# A nanobody against a YugN-like protein

An arginine on a strand of the target, a YugN-like family protein from Bacillaceae, offers a binder both a charged side chain and a backbone available for hydrogen bonding. Loops and helices complete the site.

Target sequence: MVFKDSGLAGTQKTFAELEKVMKKLGFTRWTWDYDHATYDMRFDDLDNKQTYYLRVRANCIQGRLESPRAVLKLEDPIMGRHILHHGMDYDAEIPQKFVQTAEQVIGTLKEQLEVA

Starting nanobody: QVQLVESGGGLVQAGGSLRLSCAASGRTSDIASVGWFRQAPGKERESVAAILLIFNITHYADSVKGRFTISRDNSKNTVYLQMNSLKPEDTAVYYCAAHTGGSISWYEEYEYWGQGTQVTVSS

Predicted starting complex, target first:
Amino acid sequence: MVFKDSGLAGTQKTFAELEKVMKKLGFTRWTWDYDHATYDMRFDDLDNKQTYYLRVRANCIQGRLESPRAVLKLEDPIMGRHILHHGMDYDAEIPQKFVQTAEQVIGTLKEQLEVA
Amino acid sequence: QVQLVESGGGLVQAGGSLRLSCAASGRTSDIASVGWFRQAPGKERESVAAILLIFNITHYADSVKGRFTISRDNSKNTVYLQMNSLKPEDTAVYYCAAHTGGSISWYEEYEYWGQGTQVTVSS
């Protein structure tokens, strides 16, 4: 699931600014290389034992990670069901309670980035 | 580094109410979410309710939805569980737990735990 009209896509921040906001909001960063950062928030569904992630990707457009002055450009947030071997099923149906929570988290993230 | 202390447990008749408190001390600034869990004898520990502190967003297990309310002190140092319309099936040890991630997770993800408070609901 992609949150297409989030208002986050194209947002540019230094790595230092972005990391401060994302850590404050409880996202866990996972960085694979010098050019990409992935910020995840985990949702466990108690009723069916499924795990979902809200994911915000950021692409380095100036400098490189993990320099505090690197400039990162955000993509629209996505949400998927966790599958074995570090996979994500972005076509899985997401429980409405998590969609609503993700929308609230995204709204707060947008507000915090505007004042950073 | 974070210490959690539950209070407010006890014996109550079915249909009654209790309010549990979870007081946090130590390095509380890194805590992003707090959950209430319960464990009945011979059963696995289960999630009851959770709150995402920064977002002020609450989630409930289906078995307690509409009867229990999780809330917090504005200081983020105390979280409450208001339990109404209690049933014998709610009898358990209730634990509060804290997590540095802003997530709704199973008990295995929570780093800090209280010692628990007994809630007993008589029929």

Numbering is sequential along each chain, with no antibody scheme applied. All structures and effects come from comparing computed models, and none is measured. Each round modifies the template, meaning the best design so far.

At the start, the binder's CDR2 lies against the target's helices, while CDR3 pairs with the backbone of target Arg42 and Asp44.

## CDR2 and the helical face

Round 1 combines Phe55Ile and Gly102Leu, and predicted affinity falls sharply. In the template, CDR2's Phe55 rests on target Leu25, Met41, Val105 and Thr108, and CDR3's Gly102 forms a backbone hydrogen bond with target Gly26. The variant has no reliable pose. Isoleucine may underfill the hydrophobic patch, or leucine may crowd the loop.

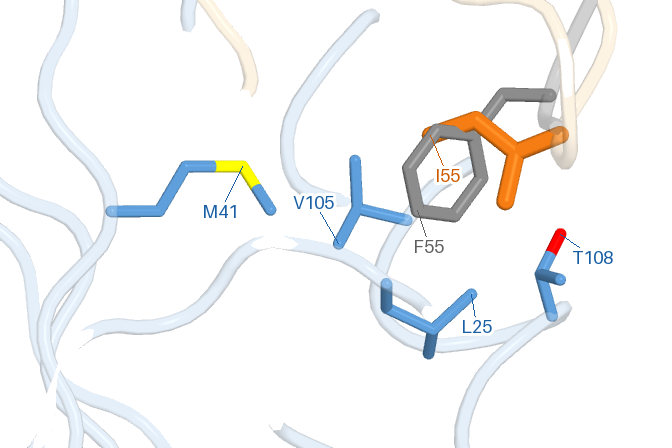
Phe55Ile, with the old side chain gray, the new one orange, and target Leu25, Met41, Val105 and Thr108 blue. Each close-up shows one of several predicted models, with close polar atoms joined by dashes; the text goes by what most predictions agree on, which may be fewer bonds.

Round 2 pairs Ile57Gln with Trp106Ile and is predicted to impair binding severely. Ile57 normally touches target Thr101 and Gln104, while CDR3's Trp106 lies against target Asp44 and hydrogen-bonds to it through the backbone. The model cannot place this variant with confidence. Losing the broad indole ring is a plausible cause, though it is not isolated here.

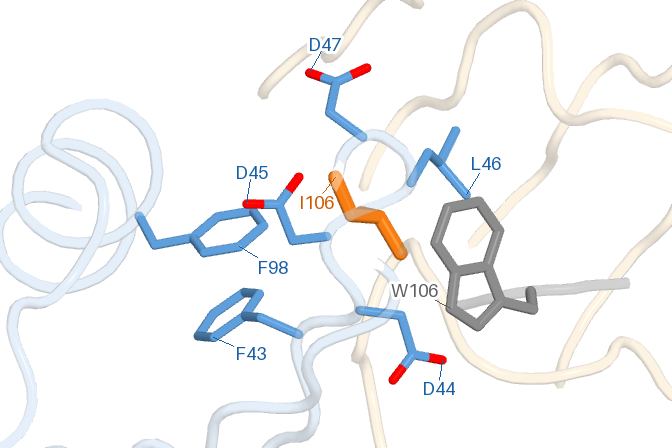
Trp106Ile overlaid on the template's pose, near target Phe43, Asp44, Asp45 and Leu46.

In round 3, Ile57Ser alone is predicted to be neutral. Serine trades packing on target Thr101 and Gln104 for a hydrogen bond to Thr101, and binder His59 loses contact with target Lys97. The polar gain may offset the lost packing. The template keeps isoleucine.

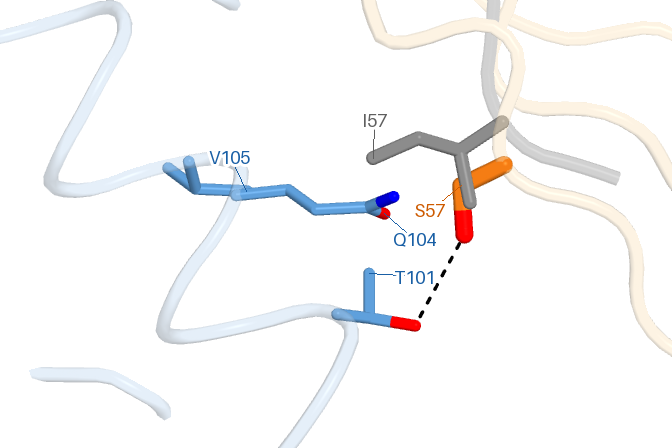
Ile57Ser beside target Thr101, Gln104 and Val105.

For Phe55Leu with Gly101Pro, in round 4, the predicted effect is strongly negative. No dependable pose emerges. Leucine retains hydrophobicity but lacks the flat ring that spans target Leu25 and Val105. Binder Gly101 only grazes target Gly26, yet proline there could restrict the shape of CDR3.

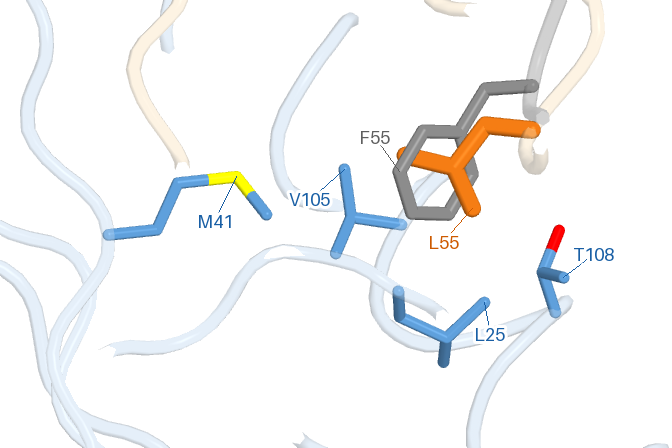
Phe55Leu among target Leu25, Met41, Val105 and Thr108.

Round 5 introduces Ile54Thr, Phe55Asn and Ser105Thr, and the variant is far inferior by the score. Its placement is uncertain. Binder Ile54 and Ser105 have only marginal contacts to lose, so suspicion falls on asparagine at 55, a polar amide facing a largely nonpolar patch.

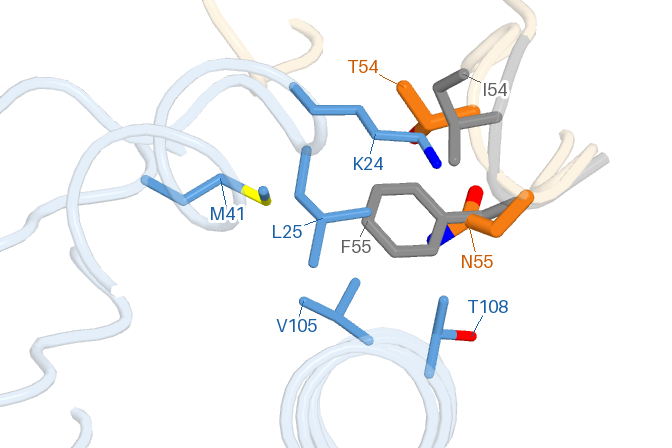
Phe55Asn and Ile54Thr overlaid on the template's pose, near target Lys24, Leu25 and Met41.

## CDR3 at the target's Gly26 loop

Round 6 tests Gly102Ser, and predicted affinity rises sharply. Serine preserves the backbone hydrogen bond with target Gly26, adds a hydrogen bond to the backbone of Leu25, and packs against Gly26 and Met41. A small hydroxyl side chain appears to fill the space while satisfying a polar group of the target. This design becomes the template.

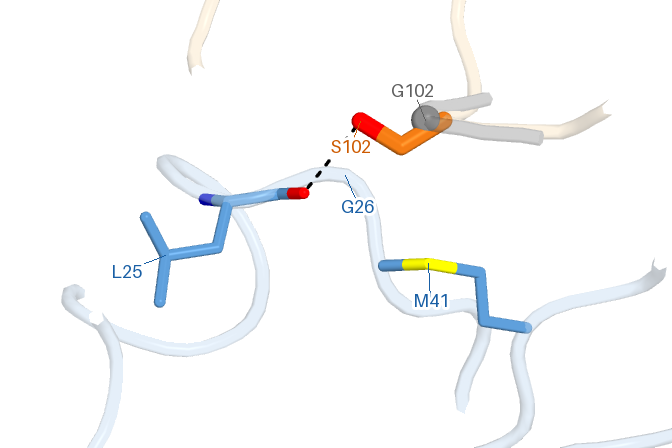
Gly102Ser beside target Leu25, Gly26 and Met41.

In round 7, Gly101Leu, Ser102His and Ser103Gly together are predicted to be highly deleterious. The binder has no well-defined position. Histidine may be too large for the niche that serine occupies by target Leu25, and glycine at 103 removes a side chain that touches target Arg42. Their contributions cannot be separated from that of the leucine.

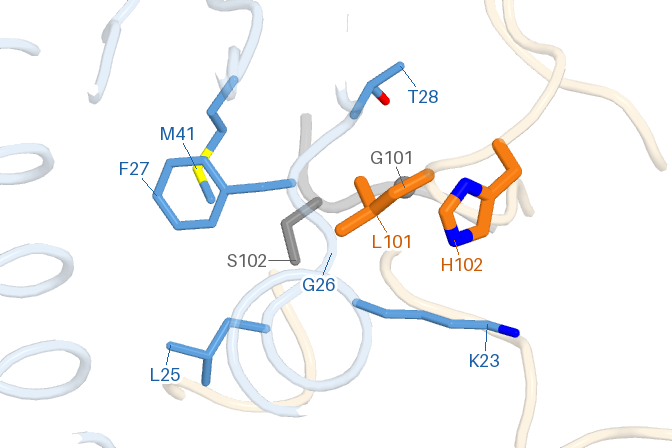
Ser102His and Gly101Leu overlaid on the template's pose, near target Leu25, Gly26, Phe27 and Met41.

Round 8 brings Phe55Tyr, Ile57Leu and Ser103Thr, with a large negative predicted effect. Although each substitution is conservative, no credible pose results. Tyrosine could push a hydroxyl into the nonpolar patch around target Met41, but the changes facing target Thr101 and Arg42 may also matter.

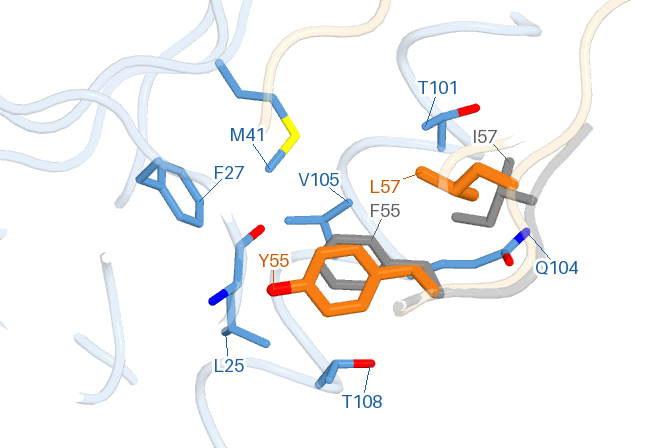
Phe55Tyr and Ile57Leu overlaid on the template's pose, near target Leu25, Met41, Thr101 and Val105.

## Around the target's Arg42

Round 9 combines Ala32Lys, Ser105Ala and Glu109Tyr and is predicted to improve binding. In CDR1, lysine reaches target Lys24, where alanine had no steady contact. In CDR3, tyrosine replaces glutamate's salt bridge to target Arg42 with a hydrogen bond and still packs against it. Position 105 remains peripheral, and binder Ile54 loses its contact with target Leu25. Aromatic rings often stack well on arginine, but the gain belongs to the set, which passes into the template.

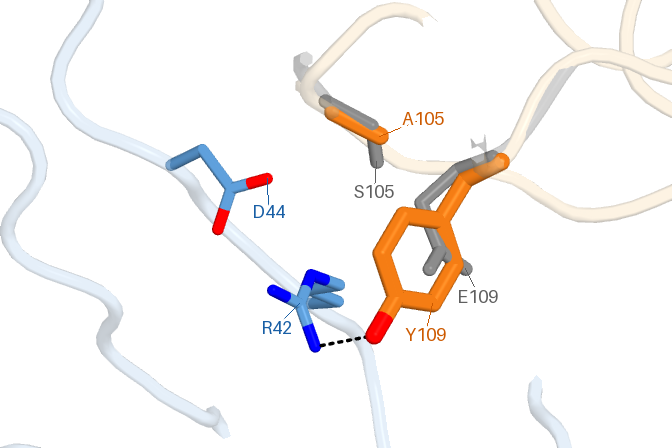
Glu109Tyr and Ser105Ala beside target Arg42 and Asp44.

With Tyr109Phe in round 10, predicted affinity is essentially unchanged. The hydrogen bond to target Arg42 disappears while the packing persists, suggesting that the hydroxyl contributes little. Tyrosine stays in the template.

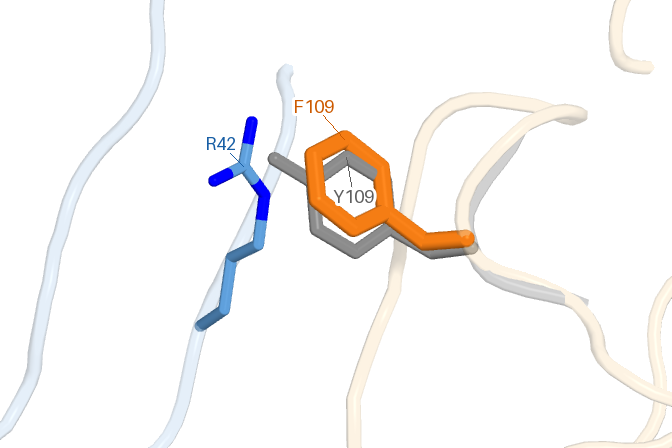
Tyr109Phe against target Arg42.

## The span from helices to strand

Round 11 substitutes Phe55Ile, Ile57Gln and His59Tyr, and the result is much inferior by the score. His59 ordinarily packs on target Lys97 and Phe98 and hydrogen-bonds to Thr101. Changing it along with the other two residues disturbs much of CDR2's contact surface, which may explain the absence of a trustworthy pose.

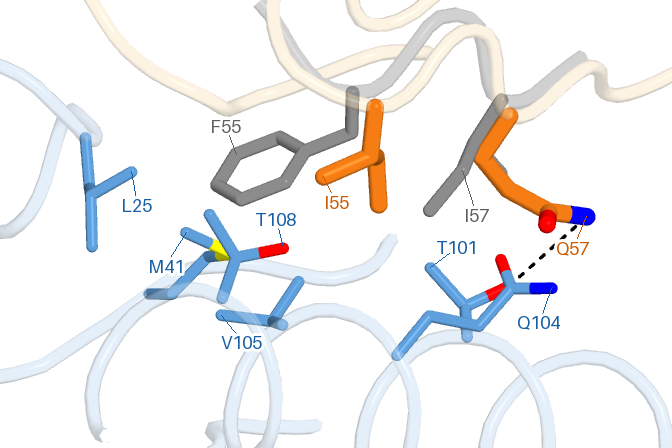
Phe55Ile and Ile57Gln near target Leu25, Met41, Thr101 and Gln104.

In round 12, Leu52His, Ile54Ala and Ser102Pro are predicted to impair binding greatly. The complex cannot be modelled with confidence. The two CDR2 residues touch the target only lightly in the template. Proline at 102 lacks both the hydroxyl and the backbone NH of serine, so it probably disrupts bonding to target Leu25 and Gly26.

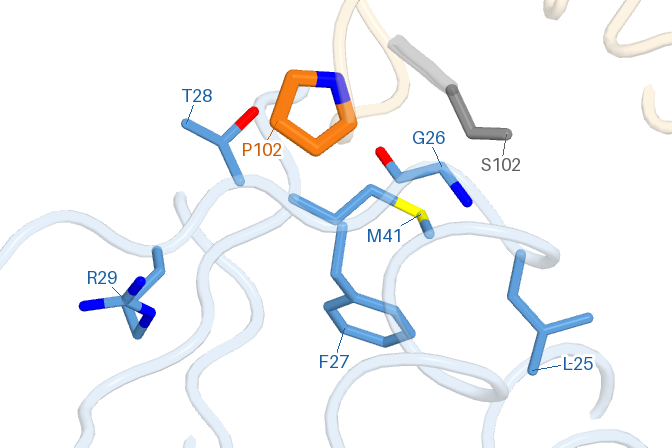
Ser102Pro overlaid on the template's pose, near target Leu25, Gly26 and Met41.

Round 13 tests Trp106Arg by itself, and predicted affinity drops steeply. Tryptophan packs on target Asp44 and Lys49 and makes a backbone hydrogen bond to Asp44. Arginine holds no steady contact, despite the acidic residues nearby. Together with round 2, this suggests that the position depends on a broad ring, for which complementary charge is no substitute.

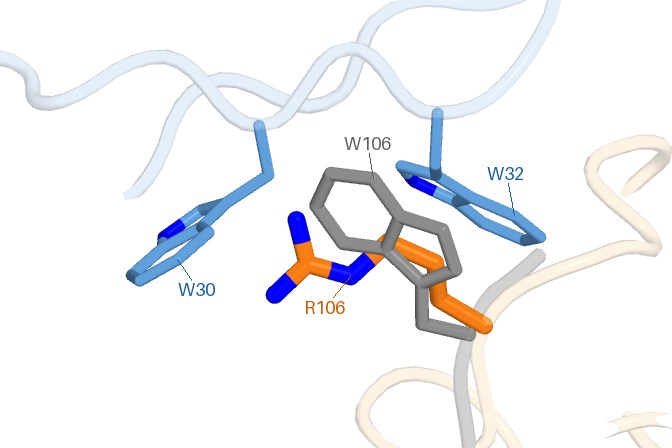
Trp106Arg with the old binder overlaid on the new pose, near target Trp30 and Trp32.

Phe55Leu and Ser103Asp, in round 14, are predicted to be strongly deleterious. Aspartate might in principle pair with target Arg42, but no reliable pose supports that idea. Leucine at 55 again accompanies a large loss, consistent with a need for phenylalanine, although it is not tested alone.

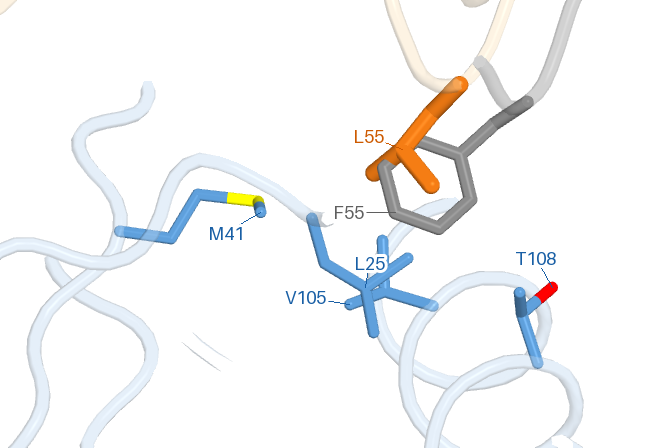
Phe55Leu facing target Leu25, Met41, Val105 and Thr108.

## The strand and its flanks

Round 15 joins Ser103Ile with Ala105Gln, and the predicted effect is heavily negative. Isoleucine only brushes target Arg42, where serine had packed. Glutamine gains contact with Arg42 and Asp44, while binder Tyr109 loses its hydrogen bond to Arg42. The larger side chains may sit poorly along the strand, but these modest contact changes do not explain the size of the loss.

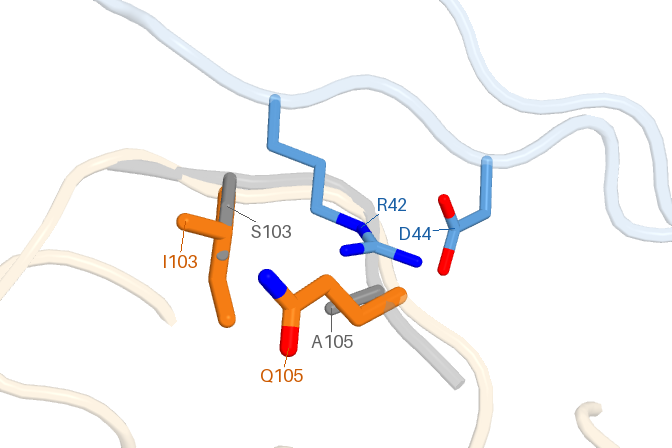
Ala105Gln and Ser103Ile beside target Arg42 and Asp44.

Round 16 pairs Gly101Lys with Ser103Thr and is predicted to be beneficial. Lysine packs on target Gly26, which glycine scarcely reached, and threonine hydrogen-bonds to the backbone of target Arg42. Binder Ile54 regains contact with target Leu25, while Tyr109 gives up its hydrogen bond. Threonine may reinforce the strand pairing, and its presence here suggests that the CDR2 substitutions drove the loss in round 8. Both changes enter the template, with neither individually credited.

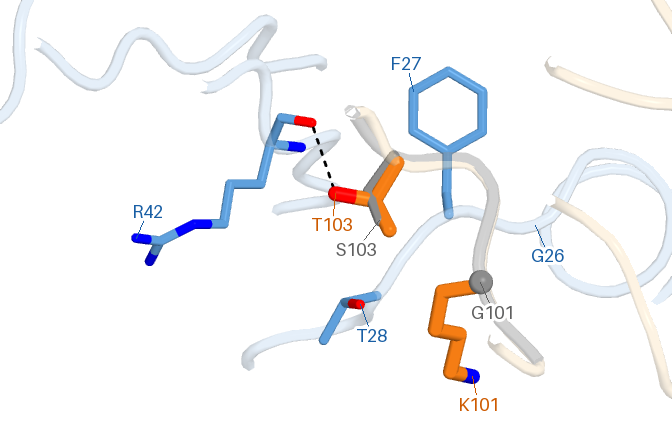
Gly101Lys and Ser103Thr near target Gly26, Phe27, Thr28 and Arg42.

In round 17, Ile57His and Lys101Tyr make predicted affinity fall sharply. Histidine packs on and hydrogen-bonds to target Thr101 but loses Gln104. Tyrosine only skims target Gly26, Phe27 and Thr28, in place of lysine's firmer contact with Gly26. Either ring may fit poorly, and the new hydrogen bond evidently does not compensate.

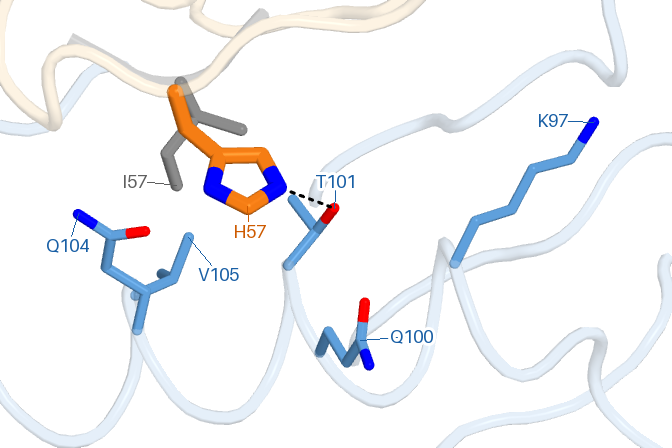
Ile57His near target Lys97, Thr101, Gln104 and Val105.

Round 18 combines Lys32Gln, His59Ile and Tyr109Asp, and the variant is inferior by the score. Glutamine exchanges packing on target Lys24 for hydrogen bonds to the backbone of Lys23 and Gly26. Isoleucine touches target Leu46 but abandons histidine's contacts with Lys97, Phe98 and Thr101. Aspartate forms a salt bridge with target Arg42, yet also sits near the like-charged Asp44. Lost helix contacts and charge repulsion are both plausible costs.

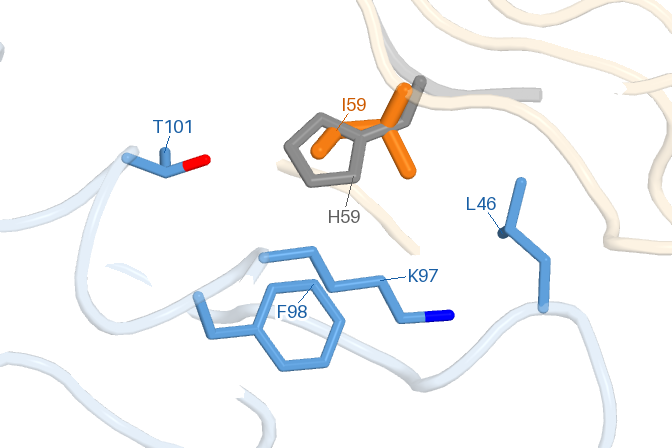
His59Ile among target Leu46, Lys97, Phe98 and Thr101.

## The assembled interface

The best design is the template from round 16, carrying Ala32Lys, Gly101Lys, Gly102Ser, Ser103Thr, Ser105Ala and Glu109Tyr. It is predicted to bind far better than the starting nanobody, and its interface is modelled with confidence.

Its sequence: QVQLVESGGGLVQAGGSLRLSCAASGRTSDIKSVGWFRQAPGKERESVAAILLIFNITHYADSVKGRFTISRDNSKNTVYLQMNSLKPEDTAVYYCAAHTKSTIAWYEYYEYWGQGTQVTVSS

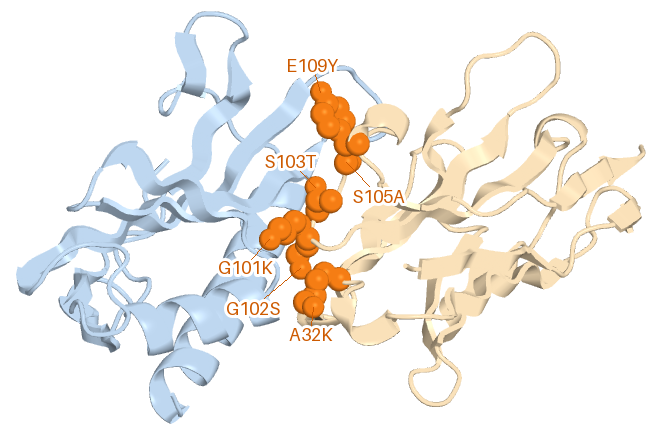
The whole complex, with the target pale blue, the binder pale orange, and side chains that differ from the start as orange spheres.

The predictions favor a CDR3 that hydrogen-bonds to the target's backbone. Serine at binder position 102, engaging target Leu25 and Gly26, is the clearest single gain. Ile104 pairs with target Arg42 and Asp44 and is never varied, while Trp106 supplies a broad ring against Asp44 and Lys49. Lysine at binder positions 32 and 101, threonine at 103 and alanine at 105 are favored as parts of combinations. At 109, tyrosine and phenylalanine serve about equally against target Arg42, and a salt bridge appears unnecessary.

On the helical face, the predictions favor Phe55 on target Leu25, Met41, Val105 and Thr108, since every variant replacing it fares far worse, though always with other changes present. Binder position 57 accepts isoleucine or serine, and His59 is worth retaining for its contacts with target Lys97, Phe98 and Thr101.

The predictions argue against replacing Trp106. With less certainty, they also disfavor bulky residues or proline at binder position 102, enlarging positions 103 and 105 together, and placing an acidic side chain close to target Asp44.